Q: The target is a DUF1922 domain-containing protein from a Candidatus Bathyarchaeota archaeon.

Target sequence: MKKGKGFRKRGLNVTITHIVRCIRCGELLLAKNEQETRTCPYCGNRILIEKTQKVASAQSAYEASVLLRKMKEETAARKNLTADRGS

Starting nanobody sequence: QVQLVESGGGLVQPRGSLRLSCAASGFSIEYTLMSWYRQAPGKEREMVSTIGVLPGSTNYSDSVKGRFTISRDNAKNTVYLHMNSLKPEDTAVYYCNAHTSNNGPWGQGTQVTVSS

Structure prediction before any mutation:
Amino acid sequence: MKKGKGFRKRGLNVTITHIVRCIRCGELLLAKNEQETRTCPYCGNRILIEKTQKVASAQSAYEASVLLRKMKEETAARKNLTADRGS
Amino acid sequence: QVQLVESGGGLVQPRGSLRLSCAASGFSIEYTLMSWYRQAPGKEREMVSTIGVLPGSTNYSDSVKGRFTISRDNAKNTVYLHMNSLKPEDTAVYYCNAHTSNNGPWGQGTQVTVSS
């Protein structure tokens, strides 16, 4: 019996990494496209990757980490700007 | 509302060129991976090119490398696919995708036909 194939050359294959938002705590984290679940490192919620909002995507681990860092910095800056000073 | 609209397809002779456009609305392409796919009749949809958010973050399938160039214009919220040296095997419906969900926002596609 012959093994059907070792390689598929039908198109470009890249590993897509998503930036997802935990529905329970709102924190952003990375998830690879092929993962089924991930535990949120901030609140412990179990995240079903298939059903979670993907806010951005990247095609390398490095690019994904850069995006995540930028988004967290923007979120932190937004919290500082909107911190309750007058109430 | 998220929407992708492909355009620029048509009938072209072998060795010809076309430029496809993917105009996005309802989100910014500046902060996410964008891709071009194609699907020929009776075949599975295949990814042919990607452009990420960092400088130089482009990829091409072996079948199009050296002939196709992907680019983006963030001010126009549009991604392009410049196709050179077209061959009959490039005949397909071309789609763009934003990868912002498992299903991703798909465009409607644009037909490219390279006469033999």
């Amino acid at each position: 019996m012959k093994k059907g194939k070792g390689f598929r050359k039908r198109g470009l294959n890249v590993t897509i990494t998503h930036i997802v938002r935990c529905i329970r705590c709102g924190e952003l984290l990375l998830a690879k496209n092929e993962q089924e679940t991930r535990t949120c490192p901030y609140c412990g919620n179990r995240i079903l990757i298939e059903k979670t909002q993907k806010v951005a995507s990247a095609q390398s681990a490095y690019e994904a980490s850069v995006l995540l860092r930028k988004m967290k910095e923007e979120t932190a800056a937004r919290k500082n700007l909107t911190a309750d000073r007058g109430s | 509302q998220v929407q992708l609209v492909e355009s620029g397809g048509g009938l072209v002779q072998p060795r010809g060129s076309l430029r496809l456009s993917c105009a996005a609305s309802g989100f910014s392409i500046e902060y996410t991976l964008m891709s071009w796919y194609r699907q020929a009749p009776g075949k599975e949809r295949e990814m042919v090119s990607t452009i990420g958010v960092l400088p130089g973050s482009t990829n091409y399938s072996d079948s199009v490398k050296g002939r196709f160039t992907i680019s983006r214009d963030n001010a126009k919220n549009t991604v392009y696919l410049h196709m050179n040296s077209l061959k009959p095997e490039d005949t397909a419906v071309y789609y763009c995708n934003a990868h912002t969900s498992n299903n991703g926002p798909w465009g409607q596609g644009t037909q490219v036909t390279v006469s033999s």

A: The structures and binding changes described here are a computational model's predictions, not experimental observations.

Q: What happens when the nanobody gets G52->R in CDR2 and S101->G in CDR3?

A: The mutant is expected to be a much weaker binder than the starting design. Originally, binder G52 just grazes target Q59 and E63, and binder S101 grazes target K54. The mutant cannot be placed reliably on the target, so there are no new contacts to compare. Arginine may be too large for the space around the glycine, but either change could be responsible.

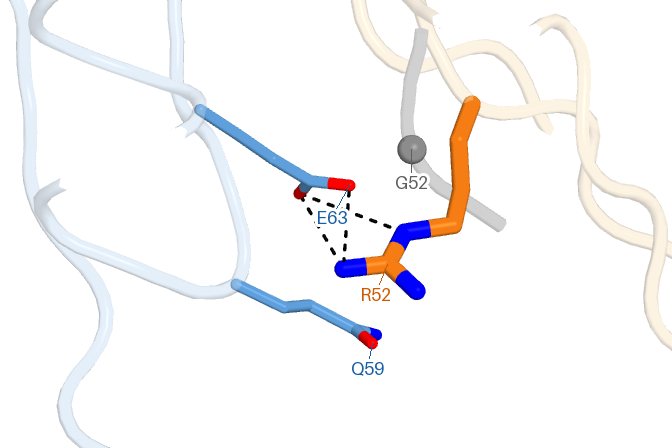
Binder G52->R beside target Q59 and E63, with the old side chain in gray, the new one in orange and target residues in blue. Throughout, dashed lines are the polar contacts of just the one model drawn; the discussion ignores those that don't recur across predictions.

Q: What about N59->K, also in CDR2?

A: Predicted binding is about the same, so the starting design remains the current lead. The asparagine rests against target L12 and V14 and hydrogen-bonds to target Q59, whereas lysine lies against L12 and Q59 without that bond. Binder S57 loses its side-chain hydrogen bonds too, but binder Y31 reaches target K70 and E74, which may compensate.

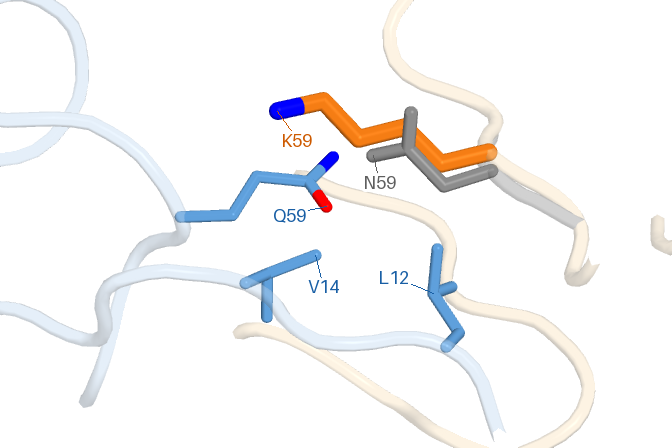
Binder N59->K with target L12, V14 and Q59.

Q: And G52->E together with T58->I?

A: The predicted effect is strongly negative. In the current lead, both CDR2 residues only brush target Q59, with the glycine also near target E63. No dependable binding arrangement emerges for the mutant. Glutamate could crowd this spot and repel E63, though its effect cannot be separated from the isoleucine's.

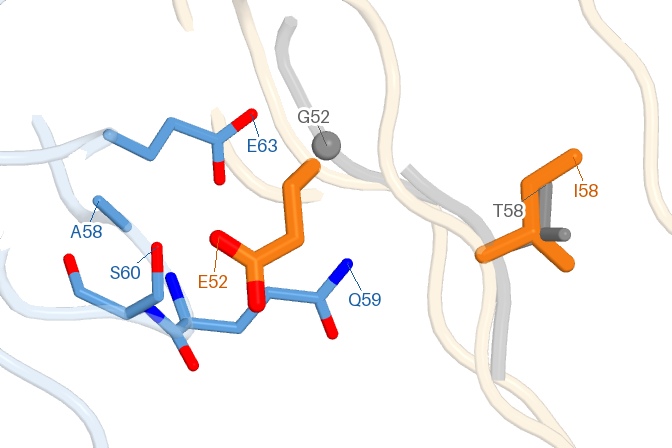
Binder G52->E and T58->I, overlaid on the earlier design's pose, with target A58, Q59, S60 and E63.

Q: How does G52->I fare when paired with T100->S?

A: It scores far below the current lead, and its position on the target is again uncertain. Binder T100, in CDR3, originally makes only glancing contact with target K54, V55 and S57. Isoleucine is uncharged, so if position 52 is the shared problem, added bulk or the loss of glycine's backbone freedom is a likelier cause than charge.

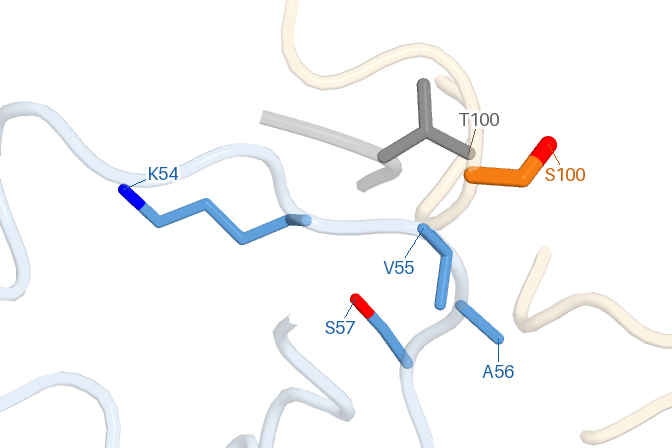
Binder T100->S, overlaid on the earlier design's pose, with target K54, V55, A56 and S57.

Q: What does I51->S do by itself?

A: It is predicted to impair binding. Either residue at this CDR2 position hardly meets target Q59, and the losses lie elsewhere: binder T32 lets go of target A56 and S57, and binder V53 stops resting on target E63, although binder Y31 gains a hydrogen bond to target E74. The isoleucine may support the binding loops from within the nanobody.

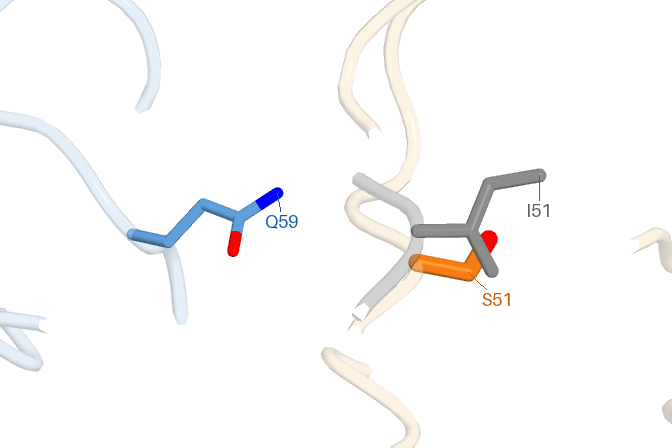
Binder I51->S near target Q59.

Q: Suppose CDR2 takes both T50->S and L54->K.

A: The modelled interaction gets much weaker. In the current lead, binder T50 touches target L12 and hydrogen-bonds to target Q59, while binder L54 lies against target Y62, E63 and V66. The mutant has no trustworthy placement. Removing a methyl group and swapping leucine for a charged residue could each cost hydrophobic contact.

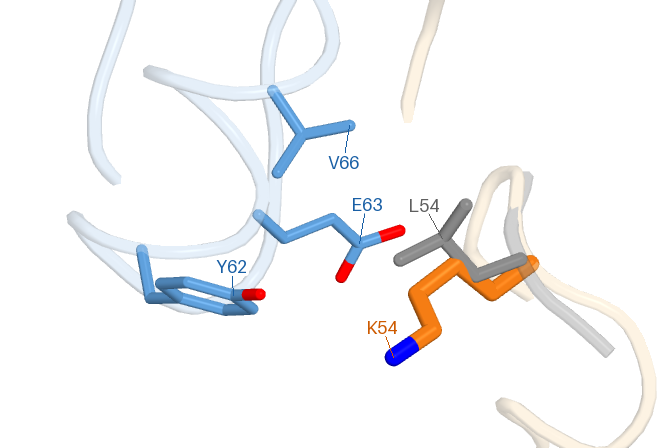
Binder L54->K with target Y62, E63 and V66.

Q: What comes of S57->Y with H99->R?

A: This pair is predicted to impair binding severely. Binder S57 normally hydrogen-bonds to target Q59 and E63, while binder H99, in CDR3, leans on target I16 and bonds through its backbone to target S57. Both replacements are larger and may not fit, but the modelled complex is too uncertain to show this.

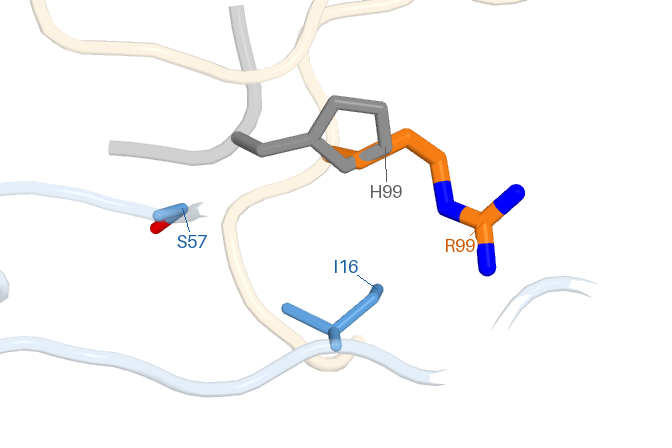
Binder H99->R with target I16 and S57.

Q: And G52->T combined with S57->Q?

A: The mutant is expected to be a weaker binder. The threonine settles against target Q59, but the glutamine loses the serine's hydrogen bonds to target Q59 and E63. Binder V53 also parts from E63, and binder L54 from target Y62. Larger residues seem to disturb how CDR2 sits, at a cost the new contact does not repay.

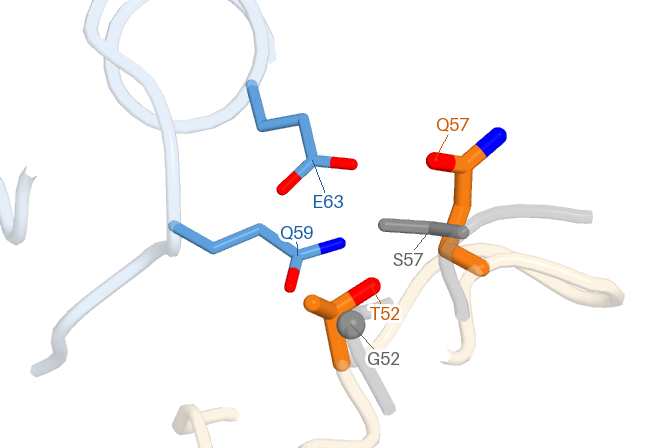
Binder S57->Q and G52->T with target Q59 and E63.

Q: In CDR1, what is the effect of T32->W?

A: It is predicted to improve binding, and this mutant becomes the current lead. Threonine contacts target A56 and hydrogen-bonds to the backbone of target S57. Tryptophan gives up that bond but spreads along target K54, V55, A56 and S57. Its binder neighbors Y31 and L33 each gain a hydrogen bond to target S57, suggesting that the broad ring helps seat CDR1 against this strand.

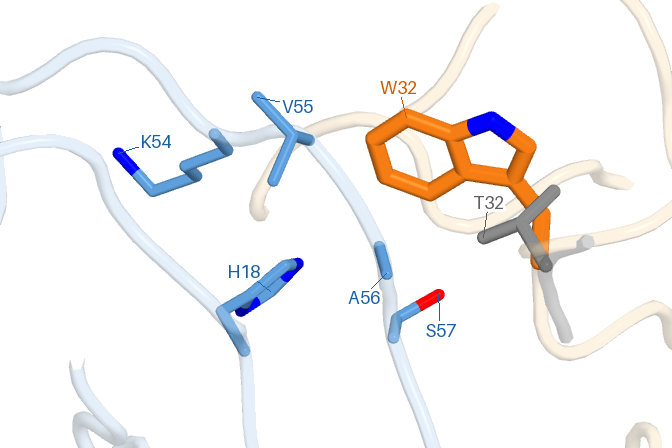
Binder T32->W with target H18, K54, V55, A56 and S57.

Q: What if E30->R, Y31->M and S101->Q are added to that?

A: The predicted effect is positive, and all three are carried forward. Binder M31 keeps the tyrosine's contact with target A56 and its backbone bond to target S57, and also reaches L67 and M71 on a target helix. Binder R30 has no lasting contact, and Q101 only skims target H18. Binder L54 gains target K70, while it and V53 lose their backbone bonds to target E63. Flexible methionine fitting a hydrophobic patch is a plausible explanation, but that change is not isolated.

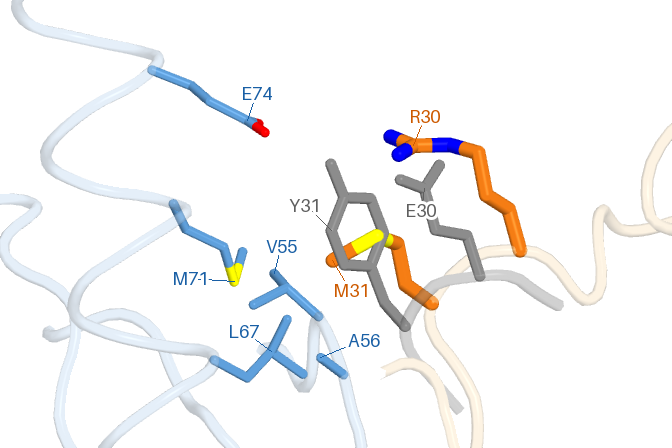
Binder Y31->M and E30->R with target V55, A56, L67, M71 and E74.

Q: How does N103->K compare?

A: It scores about level with the current lead and is not kept. Neither residue at this CDR3 position holds a contact with the target, which probably explains why the added charge matters so little.

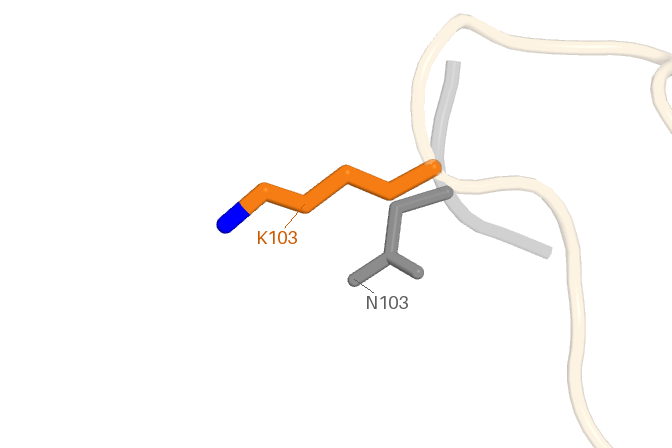
Binder N103->K, with no target residue near enough to draw.

Q: What does L33->W do in CDR1?

A: The modelled interaction gets far weaker. The leucine sits among target I16, S57, A58 and Q59. Tryptophan keeps those neighbors and adds target V14, but loses the backbone-to-backbone bond with target S57. Despite some gains in the other loops, binder framework residue E46 comes away from target G11, and binder M47 loses its backbone bond to target L12. The large ring may wedge that side of the interface apart.

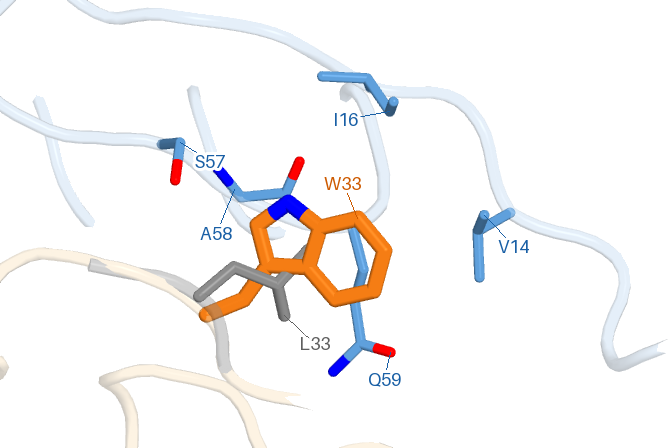
Binder L33->W with target V14, I16, S57, A58 and Q59.

Q: And next door, W32->I?

A: The predicted effect is negative. Of the target stretch from K54 to S57 that tryptophan covers, isoleucine reaches only A56. Other contacts shift both ways: binder L33 loses target A58, for example, while binder R30 forms a salt bridge with target E74. Being hydrophobic is apparently not enough at position 32.

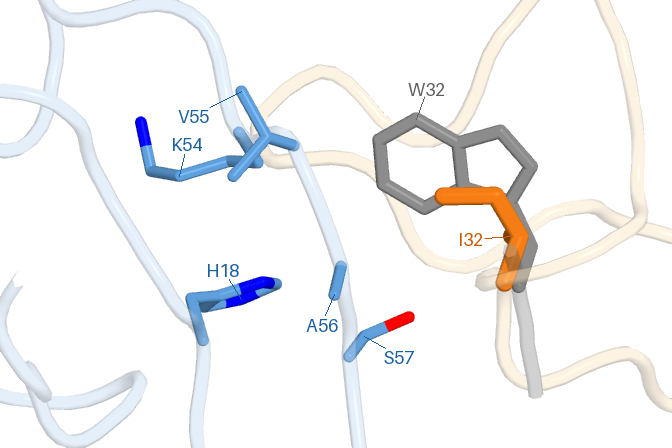
Binder W32->I with target H18 and K54 through S57.

Q: What about W32->T, restoring the original residue?

A: That scores below the current lead. Threonine now merely grazes target S57, and binder L33 loses a hydrogen bond to the same residue. Contacts gained elsewhere, such as binder T100 with target A56, do not make up the difference. This supports the idea that tryptophan's broad surface matters, and W32 stays.

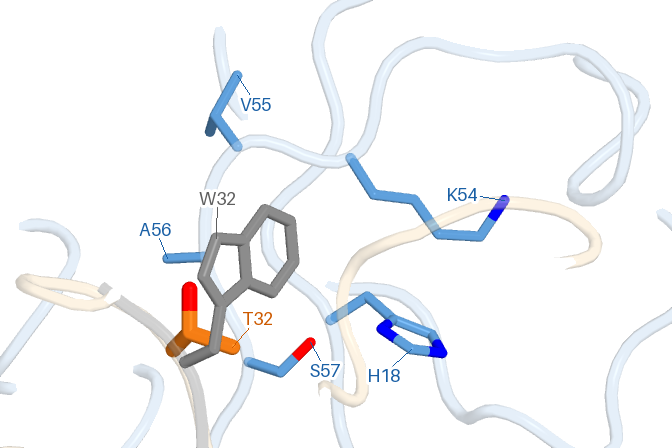
Binder W32->T with target H18 and K54 through S57.

Q: What happens with T50->V plus N102->T?

A: The mutant is expected to be a stronger binder and becomes the current lead. In CDR2, valine replaces threonine's hydroxyl with a methyl, trading a hydrogen bond to target Q59 for close contact with target L12 and Q59. In CDR3, N102 is only loosely near target H18, N33 and K54, whereas T102 rests on N33 and bonds to it through its own backbone. Either change, or both, could supply the gain.

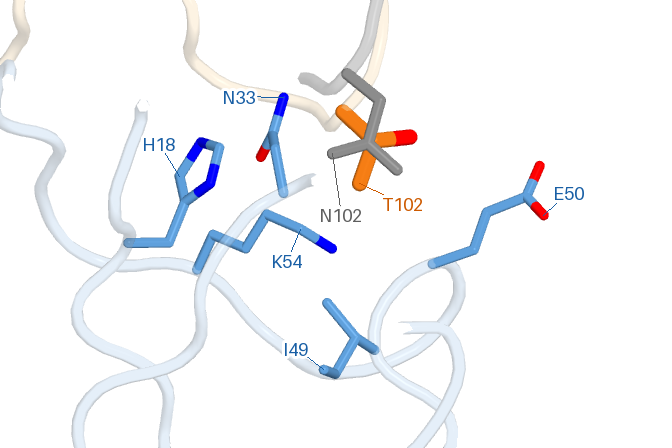
Binder N102->T with target H18, N33, I49, E50 and K54.

Q: How do R30->T, L33->F and T58->L fare together?

A: They are predicted to impair binding greatly. Binder position 30 still has no stable partner, position 58 still brushes target Q59, and phenylalanine retains the leucine's contacts. However, binder V50 loses its contact with target Q59, binder N59 its hydrogen bond to that residue, and binder L54 its contact with target L67. The ring might displace CDR2, though contacts at the changed positions do not explain so large a drop.

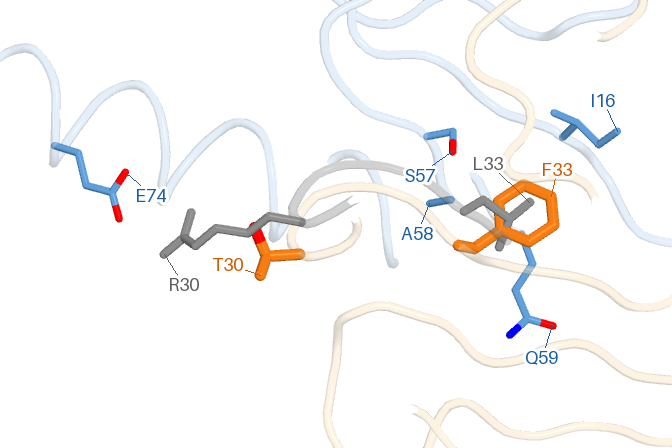
Binder L33->F and R30->T with target I16, S57, A58, Q59 and E74.

Q: What does S57->A do alone?

A: The modelled interaction is essentially unchanged, and the current lead keeps its serine. Alanine preserves the backbone bond to target Q59 but lacks the hydroxyl that bonds to target Q59 and E63, and binder L54 also slips off E63. Those side-chain bonds seem to add little, perhaps because water can satisfy the same groups.

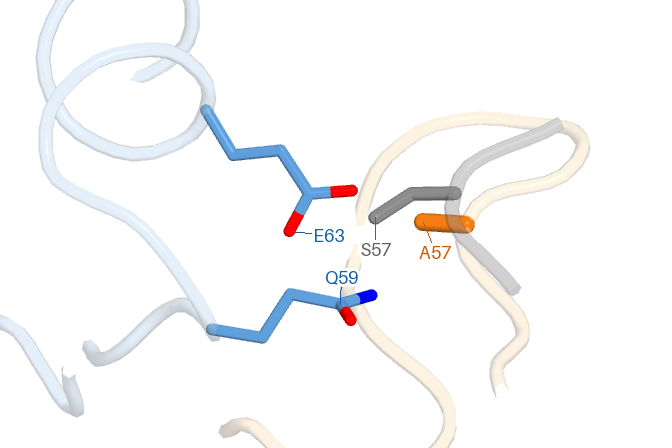
Binder S57->A with target Q59 and E63.

Q: And the combination of M31->L, L33->F and S57->T?

A: It scores far below the current lead. Binder L31 holds target A56 and M71 but misses L67. Binder F33 adds target V14 while losing a hydrogen bond to target S57, and binder T57 keeps only the backbone bond to target Q59. Bonds from binder N59 to target Q59 and from binder H99 to target H18 also disappear. An aromatic residue at 33 is again a suspect, but the other changes may contribute.

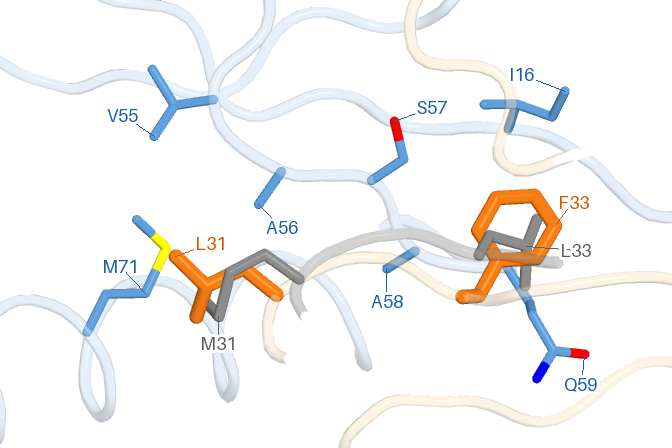
Binder L33->F and M31->L with target I16, V55 through Q59, and M71.

Q: What about W32->I and S57->A in the same mutant?

A: The predicted effect is strongly negative, so neither is kept. Isoleucine again touches only target A56, and alanine retains just its backbone bond to target Q59. Binder L33 also loses its backbone pairing with target S57, and binder V50 and N59 lose their holds on target Q59. The serine may matter more once CDR1 is loosened, although W32->I alone belongs to an earlier lead, so the comparison is imperfect.

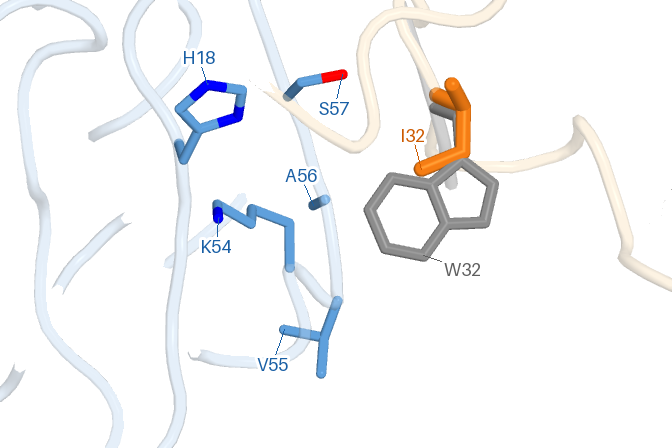
Binder W32->I with target H18, K54, V55, A56 and S57.

Q: Which design comes out best overall?

A: It is the one carrying E30->R, Y31->M, T32->W, T50->V, S101->Q and N102->T. It is expected to be a much stronger binder than the starting nanobody, and its interface is modelled with confidence.

Final sequence: QVQLVESGGGLVQPRGSLRLSCAASGFSIRMWLMSWYRQAPGKEREMVSVIGVLPGSTNYSDSVKGRFTISRDNAKNTVYLHMNSLKPEDTAVYYCNAHTQTNGPWGQGTQVTVSS

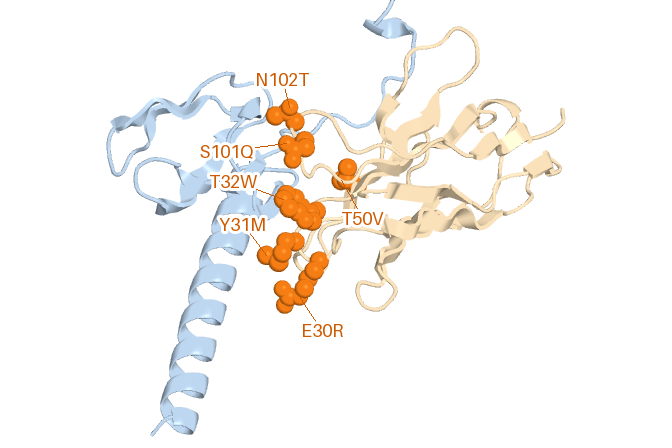
The whole final complex, with the target in pale blue, the binder in pale orange and side chains that differ from the start as orange spheres.

Q: So what does this target want from a binder?

A: The predictions favor a CDR1 whose backbone pairs with the target strand at S57. The best-supported side chain is tryptophan at binder position 32, which covers the strand as isoleucine and threonine do not. Beside it, they favor a medium-sized leucine at 33 and, less certainly, methionine at 31 reaching target L67 and M71.

In CDR2, the favored design has valine at 50 against target L12 and Q59, isoleucine at 51, glycine at 52, and hydrophobic V53 and L54 on the target helix. Binder framework residues E46, M47 and S61 hold the target loop around G11 and L12, while binder H99 and T102 meet target I16 and N33, respectively. Most of these preferences rest on contacts or combined changes. Alanine at binder 57 and lysine at 59 or 103 are individually tolerated without predicted benefit.

The predictions argue against aromatic residues at binder 33, smaller ones at 32 and serine at 51. They also disfavor every mutant that replaces binder G52, though each carries a second change. Extra bulk appears useful where it lies along the target strand, and costly where it disturbs the backbone bonds and loop contacts already in place.